The target was an HNH endonuclease from Yersiniaceae, or possibly one domain of it.

Target sequence: MVEALVMNKFTCGCCSDEFPITRREIHHKCPRFLGGSDDPSNLIDLCEACHHAIHQTSNGLFKGIDQTEGVLAYFEQDKIKSAKLIELAGIIVEAKRNNENAHREFSQPIVPIEFEYYQIHVKDAAKSLGLTVAEFMASAVIEKTNATLGLARNHSKASSKNQKSSRREERRY

Starting minibinder sequence: MSEENRELKEQYLGLLLNRISDLDQEIIDIIISDISDEEKDKKIKEILDIKINLTKSAIKISKAIN

The two are predicted to dock like this:
């Protein structure tokens, strides 16, 4: 067991050092709760120290903690590690920024007067599909978002698998 | 200084400046929101405290570039 774990190593995606596989932490570049996927392109193997440093740096930028002296010390020690740290922390900060911007947009009055007049059609459309208005609007936004960005419908694929076992719901469309 | 170190400093400065810009936008959003004046004042003060500290960091990193 112990020899196999020592022989089985991973390379940290931030510092490039090797560690036993038992010390690997799988990091979502964009966090899942901010919309990050489980796709391998969004995953990176990190050691504990680099994983902590990335979160400490991103949180410091959000909370206004002065980390300049520590960051400058990192730049003098290891340029590859420092570049990767900045890249990975920057992705988290941008994801948090995008999430806050999206929440702000949804929290403002975003229902133009034309949409209020259209709401009876939305209600009729939702009813024809056997959906609540909320379900219909959420699916429409997700479909438009996926089509615009060229994303696969990962959440809908999970629902589509359940649709085969839930044929009764489909018949109400 | 090496071009790589200068580029790293510039990248970090970019994160600081972008965050400061986001805080300025958040202040505007609070001002135009329909929450009470007392809540606005509290939220804006918290944001200004963060912005002051990030500005100090940006000045330090800018001096290290020059």
């Amino acid at each position: 067991m112990v020899e196999a774990l020592v022989m089985n190593k991973f390379t940290c995606g931030c510092c490039s050092d090797e560690f036993p596989i038992t010390r690997r932490e799988i990091h979502h570049k964009c966090p899942r709760f901010l919309g990050g996927s489980d796709d391998p392109s969004n995953l990176i193997d990190l050691c504990e120290a680099c994983h902590h440093a990335i979160h400490q740096t991103s949180n410091g930028l959000f909370k206004g903690i002065d980390q300049t002296e520590g960051v400058l010390a990192y730049f003098e020690q290891d340029k590859i590690k420092s570049a990767k740290l900045i890249e990975l922390a920057g992705i988290i900060v941008e994801a948090k920024r995008n999430n806050e911007n999206a929440h702000r947009e949804f929290s403002q009055p975003i229902v133009p007067i034309e949409f209020e007049y259209y709401q009876i059609h939305v209600k009729d459309a939702a009813k024809s599909l056997g959906l609540t208005v909320a379900e219909f609007m959420a699916s429409a936004v997700i479909e438009k978002t996926n089509a615009t960005l060229g994303l696969a419908r990962n959440h809908s694929k999970a629902s589509s698998k359940n649709q085969k076992s839930s044929r009764r719901e489909e018949r109400r469309y | 200084m090496s071009e790589e170190n200068r580029e790293l400093k510039e990248q970090y400065l970019g994160l600081l400046l972008n965050r400061i810009s986001d805080l300025d936008q958040e202040i505007i959003d609070i001002i135009i929101s329909d929450i009470s004046d007392e809540e606005k004042d509290k939220k804006i003060k918290e944001i200004l405290d963060i912005k002051i500290n990030l500005t100090k960091s940006a000045i330090k990193i800018s001096k290290a570039i020059n």

All structures and binding effects described here were predicted by computation, not measured.

The R6K/L8F/I52K/L54I mutant was predicted to be superior to the starting design and became the parent, the design on which further mutants were built. In the binder's first helix, Leu8 had lain against target Phe75, Ser82, Ala83 and Ile86. Phe8 exchanged Ile86 for Lys79, while binder Gln11 picked up Ile86. An aromatic ring plausibly suited this largely nonpolar patch, although no single mutation could be credited. In the second helix, Ile54 only grazed target Leu61 and Gly64, where Leu54 had packed. Positions 6 and 52 made no lasting target contact before or after.

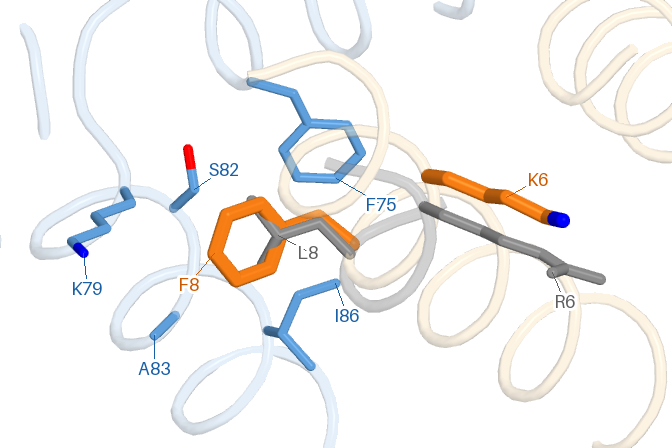
L8F and R6K near target Phe75, Lys79, Ser82, Ala83 and Ile86, with old side chains in gray, new ones in orange and target residues in blue. These views use one predicted model apiece and draw its polar contacts as dashes; the text counts only contacts that most of the models share.

With E4R/I50V, the modelled interface deteriorated sharply. Binder Glu4 had formed a salt bridge with target Lys79, whereas Arg4 brought a positive charge beside that lysine, and the binder shifted. Val50 rested on target Lys63, which Ile50 had only brushed. Charge repulsion was the likelier cause.

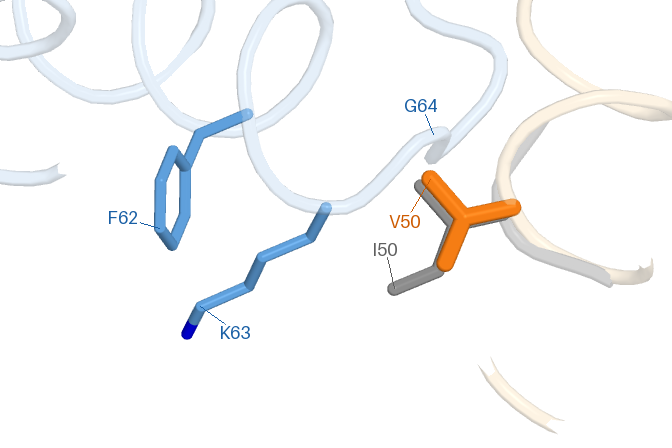
I50V near target Phe62, Lys63 and Gly64, with the parent superimposed on the mutant.

N5R/Q11Y/D29S/S57K was predicted to be strongly deleterious and yielded no reliable binding mode. In the parent, binder Asn5 had hydrogen-bonded to target Glu76, Gln11 had lain against Ile86, and Asp29 had formed a salt bridge with Arg104. Binder Ser57 had made only marginal contact. Serine at position 29 could not supply the charge, but the other mutations may also have contributed.

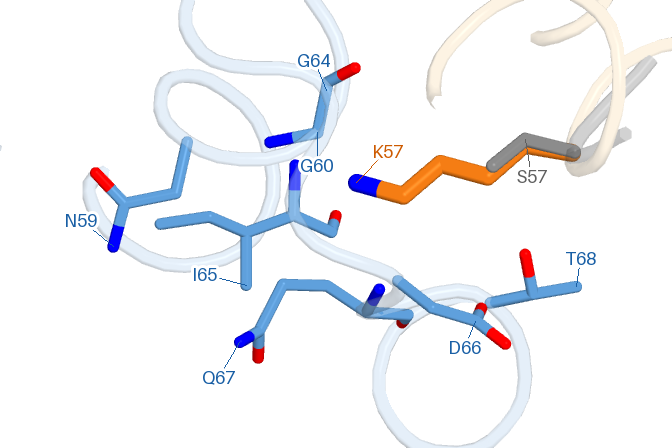
S57K near target Asp66, Gln67 and Thr68.

The N18L/D29T mutant was far inferior by the score. Binder Leu18 packed against target Arg97, which Asn18 had scarcely reached. Thr29 stayed in contact with target Arg104 but lacked the salt bridge of Asp29. Losing that charge pair, or placing a hydrophobic side chain beside Arg97, may have outweighed the added packing.

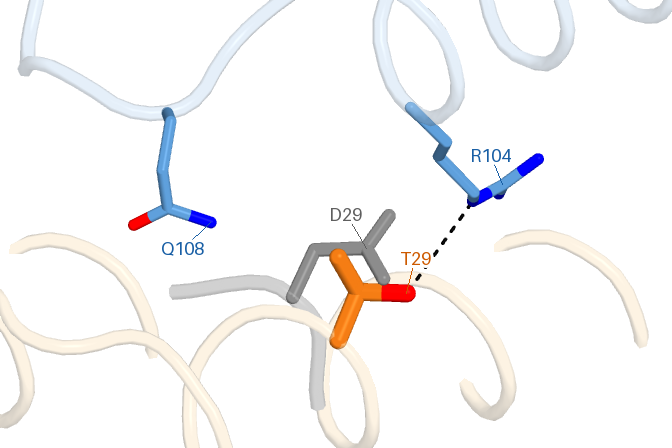
D29T near target Arg104 and Gln108.

Q25M/I50V was predicted to be neutral, and the parent was retained. Met25 gave up the contact of binder Gln25 with target Arg104, Val50 again settled against target Lys63, and a salt bridge between binder Lys9 and target Glu76 disappeared. The apparent tolerance of Val50 pointed to E4R as the damaging mutation in E4R/I50V.

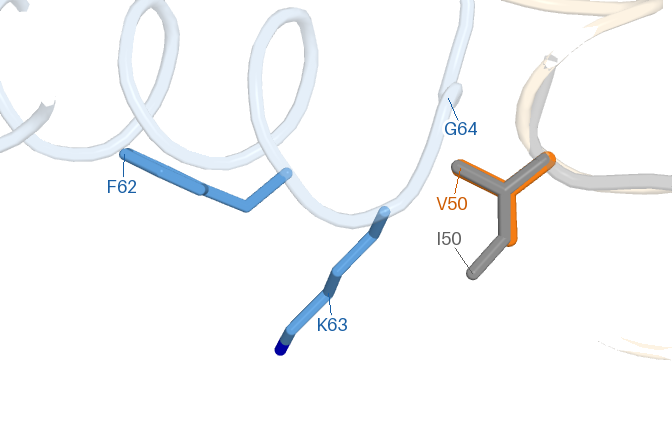
I50V beside target Phe62, Lys63 and Gly64, with the parent superimposed on the mutant.

The modelled interface improved with N18S/D24G, which became the new parent. Binder Ser18 formed a hydrogen bond to target Arg97, in place of the glancing contact of Asn18. A small hydroxyl side chain may have fitted better beside the arginine, although an indirect effect of D24G remained possible. Neither Asp24 nor Gly24 engaged the target steadily. Binder Glu26 gained contact with target Glu100, and the bridge from binder Lys9 to target Glu76 was lost.

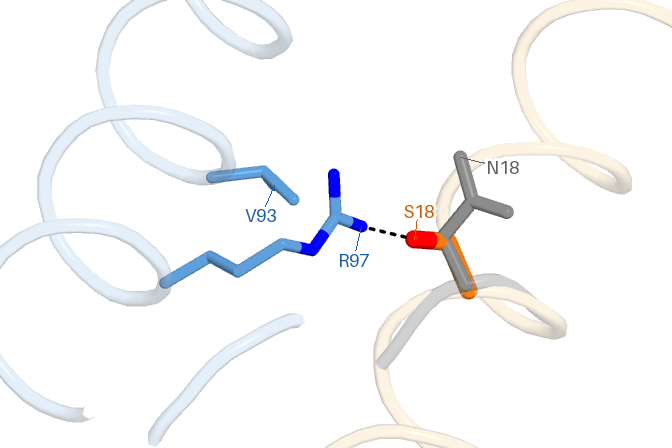
N18S near target Val93 and Arg97.

For F8L/I54L/I61L/A64S, the predicted effect was severely deleterious. Restoring the binder's original leucines recovered contacts with target Ile86 at position 8 and Gly64 at position 54. However, Leu61 in the binder's second helix kept target Leu72 while losing the Thr68 contact of Ile61. Ser64, like Ala64, only skimmed target Leu72. The binder moved, and its Tyr12 separated from target Leu61, suggesting that hydrophobic shape mattered as well as hydrophobicity.

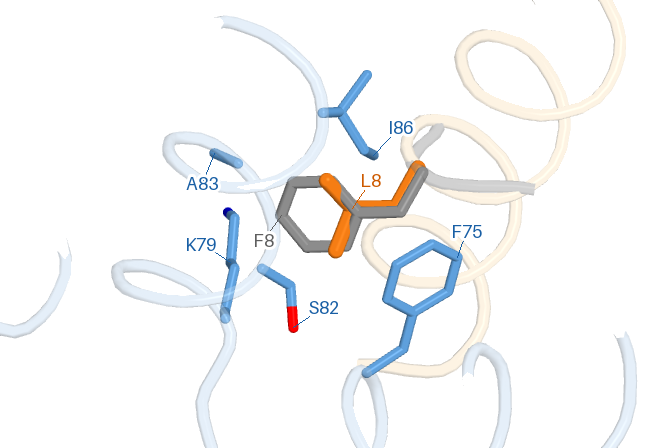
F8L near target Phe75, Lys79, Ser82, Ala83 and Ile86, with the parent superimposed on the mutant.

E4S/F8A/Q11E/D29E scored far below the parent. Binder Ser4 lost the salt bridge to target Lys79, and Ala8 reached Phe75 and Ser82 but not Lys79 or Ala83, which the ring had covered. Binder Glu11 preserved the contact with target Ile86. Glu29 touched target Arg104 without forming a salt bridge, so negative charge alone did not reproduce the Asp29 interaction in this shifted complex.

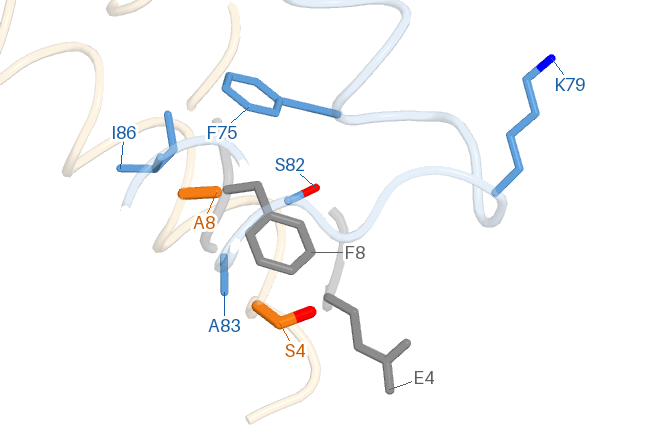
F8A and E4S near target Phe75, Lys79, Ser82 and Ala83.

The R19M/Q25L/E26F/I54V mutant was markedly inferior, and no dependable complex was predicted. Binder Arg19 had hydrogen-bonded to the backbone of target Leu61 while lying against Leu61, Phe62 and Val93. A methionine side chain could not donate that bond. The mutations also put hydrophobic residues where binder Gln25 and Glu26 had faced target Arg104 and Glu100, and shortened binder Ile54 beside target Leu61. Any of these could have contributed.

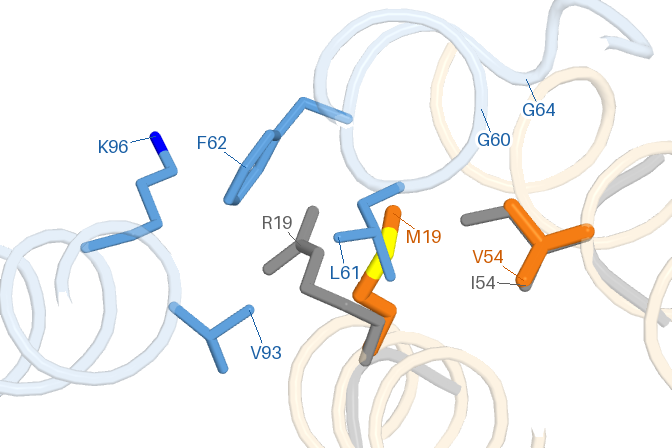
R19M and I54V near target Leu61, Phe62 and Val93.

L16F/R19M/E26D/I54M caused a large deterioration of the modelled interface. Binder Met19 kept the packing of Arg19 and added target Lys96, but lost the backbone hydrogen bond. Binder Phe16 and Met54 stayed on target Leu61, with Phe16 also reaching Gly60, and Asp26 gained a salt bridge to target Arg104. The binder shifted, separating its Leu15 from target Gly90 and breaking the hydrogen bond from its Asn53 to the target Gly64 backbone. The added contacts apparently did not compensate.

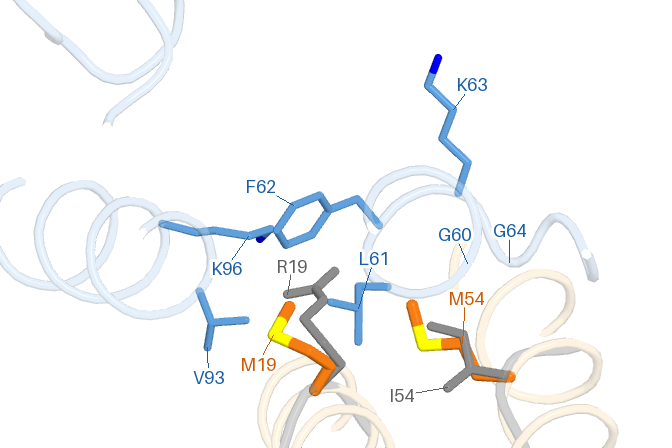
R19M and I54M near target Leu61, Phe62, Val93 and Lys96, with the parent superimposed on the mutant.

E4N/E26D was predicted to be highly deleterious. Uncharged Asn4 hardly reached target Lys79, the salt-bridge partner of binder Glu4. Binder Asp26 again paired with target Arg104, but it lost the packing of Glu26 against target Glu100 while staying near that like charge. The binder was displaced, and the new bridge seemed a poor substitute for the old one.

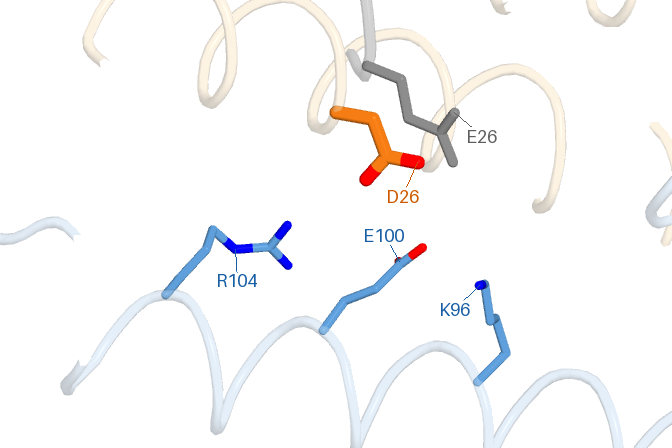
E26D near target Lys96, Glu100 and Arg104.

By the score, E4Q/K9N/D29N/K60R was greatly inferior, with no reliable placement on the target. Amides replaced binder Glu4 and Asp29, removing the charges that had paired with target Lys79 and Arg104, which probably accounted for much of the loss. Binder Lys9 had rested on target Leu72, and Lys60 had bridged to Asp66 and lain against Thr68. The effects of replacing those lysines could not be separated.

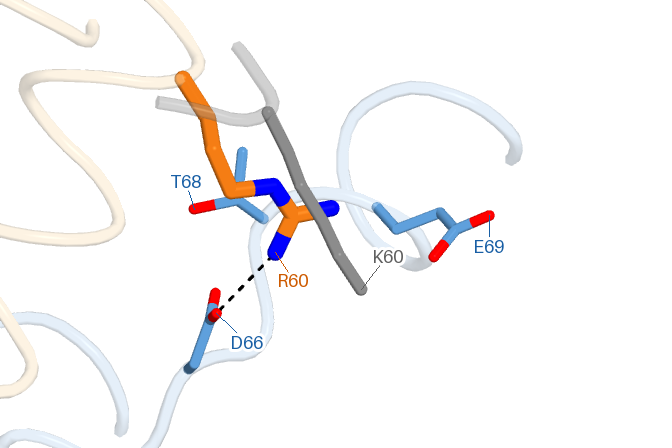
K60R near target Asp66, Thr68 and Glu69.

The predicted interface deteriorated severely with S57D/K60D, leaving the binding mode uncertain. In the parent's second helix, Ser57 had hydrogen-bonded to target Thr68, and Lys60 had paired with target Asp66. The mutations removed that charge pair and introduced carboxylates that would be expected to repel Asp66.

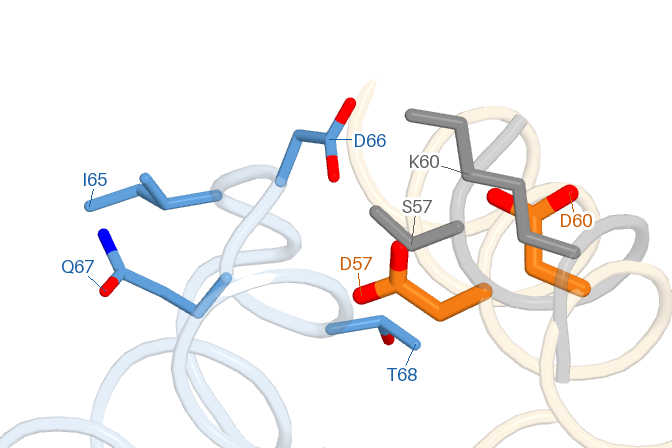
S57D and K60D near target Asp66 and Thr68.

Y12I/Q25D proved far inferior in the prediction and could not be placed with confidence. Binder Tyr12 had spanned target Thr57, Leu61, Val71 and Phe75, a mostly hydrophobic surface that the shorter, branched isoleucine was unlikely to cover. Binder Gln25 had touched target Arg104. Because methionine had been tolerated at position 25, loss of the ring was the more plausible cause, although Asp25 was not tested alone.

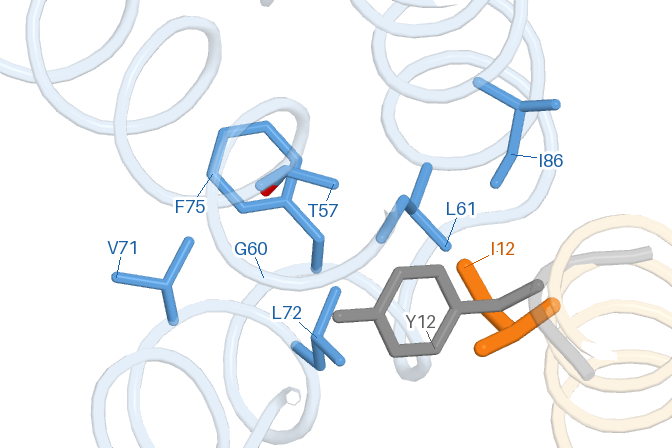
Y12I near target Thr57, Leu61, Val71 and Phe75.

A strongly deleterious effect was computed for N5H/F8Y/R19Q/E26K. Binder His5 traded the hydrogen bond of Asn5 to target Glu76 for one to the Phe75 backbone, and Tyr8 kept the contacts of Phe8. Binder Gln19 still lay against target Leu61 and Phe62 but lost Val93 and the backbone hydrogen bond. Binder Lys26 escaped the like charge of target Glu100 only to approach that of Lys96. The changes at positions 19 and 26 offered the clearest explanations, and the binder also shifted.

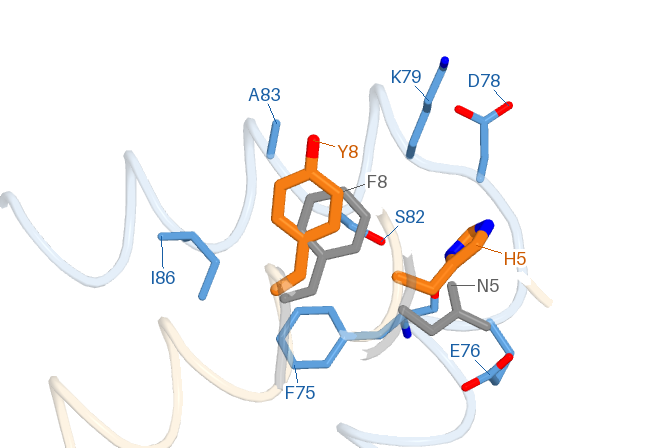
F8Y and N5H near target Phe75, Glu76, Asp78 and Lys79, with the parent superimposed on the mutant.

F8M/R19K fell far below the parent by the score and gave no trustworthy complex. Both mutations were chemically mild, but methionine lacked the flat ring that binder Phe8 had set against target Phe75, Lys79, Ser82 and Ala83. Lysine kept the charge of binder Arg19, yet may have lacked the reach and geometry to bond to the target Leu61 backbone.

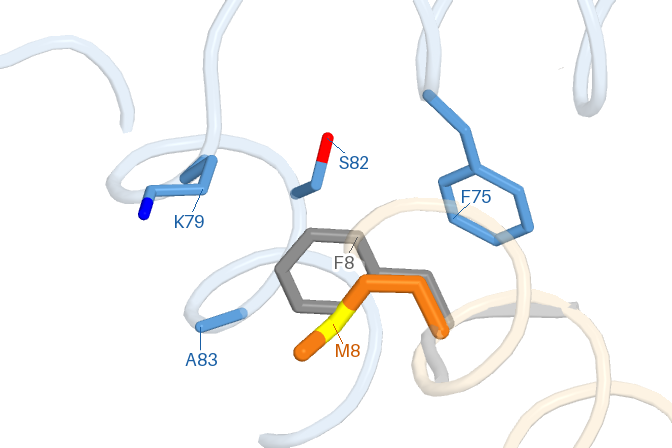
F8M near target Phe75, Lys79, Ser82 and Ala83.

L15Y/R19K was predicted to be very deleterious, with the binder's position unresolved. Binder Leu15 had fitted against target Ala89 and Gly90, where a close approach to the helix probably left little room for tyrosine. Since Arg19 was also replaced, crowding could not be distinguished from loss of the arginine's interactions.

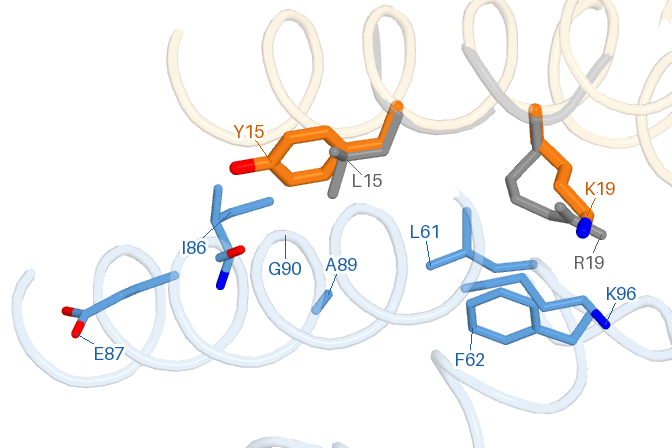
L15Y and R19K near target Leu61, Phe62, Ala89 and Gly90.

With K9A/E10I, the modelled interface improved, and both mutations were kept. Binder Lys9 had packed against target Leu72, whereas Ala9 only lightly touched Leu72 and Phe75. Neither Glu10 nor Ile10 made steady target contact. Binder Met1 came to rest on target Leu72, and Lys60 packed against target Asp66. Removing a charge from beside a hydrophobic patch may have helped, but the contacts did not clearly explain the gain.

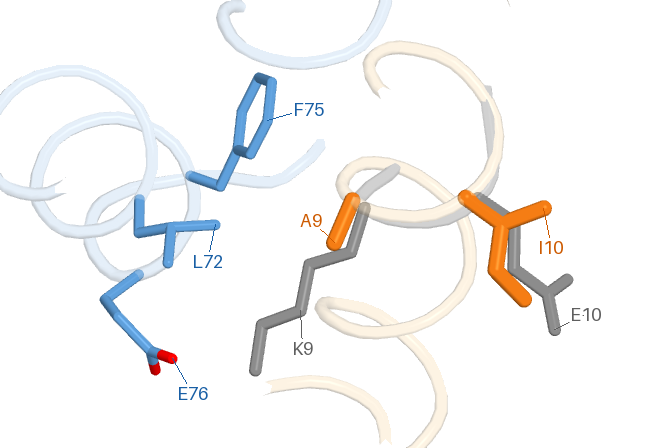
K9A and E10I near target Leu72, Phe75 and Glu76.

This mutant, carrying R6K/L8F/K9A/E10I/N18S/D24G/I52K/L54I, was the best design overall. It was far superior to the starting design by the score, and its interface was predicted with confidence.

Final sequence: MSEENKEFAIQYLGLLLSRISDLGQEIIDIIISDISDEEKDKKIKEILDIKKNITKSAIKISKAIN

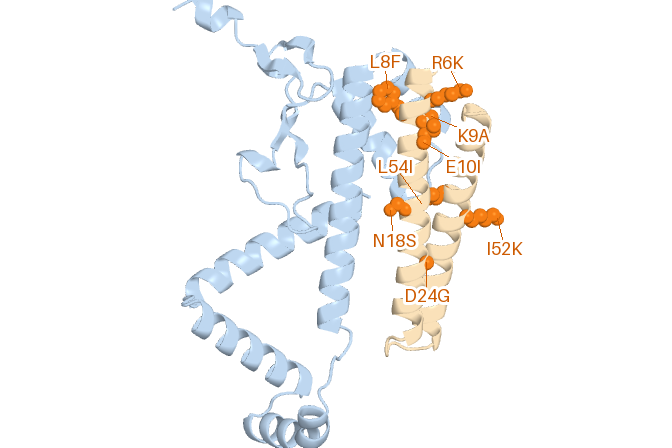
The final complex, with the target in pale blue, the binder in pale orange and side chains that differ from the start as orange spheres.

The predictions favored a binder whose first helix laid nonpolar side chains along the target between two acidic anchors, although these preferences were inferred from combined mutations. The nonpolar core comprised aromatic Phe8 against target Phe75 and Ala83, Tyr12 across target Leu61, Val71 and Phe75, Leu15 against target Ala89 and Gly90, and Leu16 on target Leu61. The anchors were binder Glu4, paired with target Lys79, and Asp29, paired with target Arg104. Between them, binder Arg19 combined packing with a hydrogen bond to the target Leu61 backbone. Target Arg97 took a hydrogen bond from binder Ser18 and a salt bridge from Asp22, a position never varied. The second helix contributed Lys60 opposite target Asp66 and Ile61 against target Thr68.

Binder position 9 did not need a charge, and positions 25 and 50 tolerated methionine and valine together. The predictions disfavored mutants that replaced Glu4, Arg19 or Asp29, even conservatively, removed the rings at positions 8 or 12, enlarged Leu15, or presented acidic side chains to target Asp66. Added contacts elsewhere did not make up for these changes.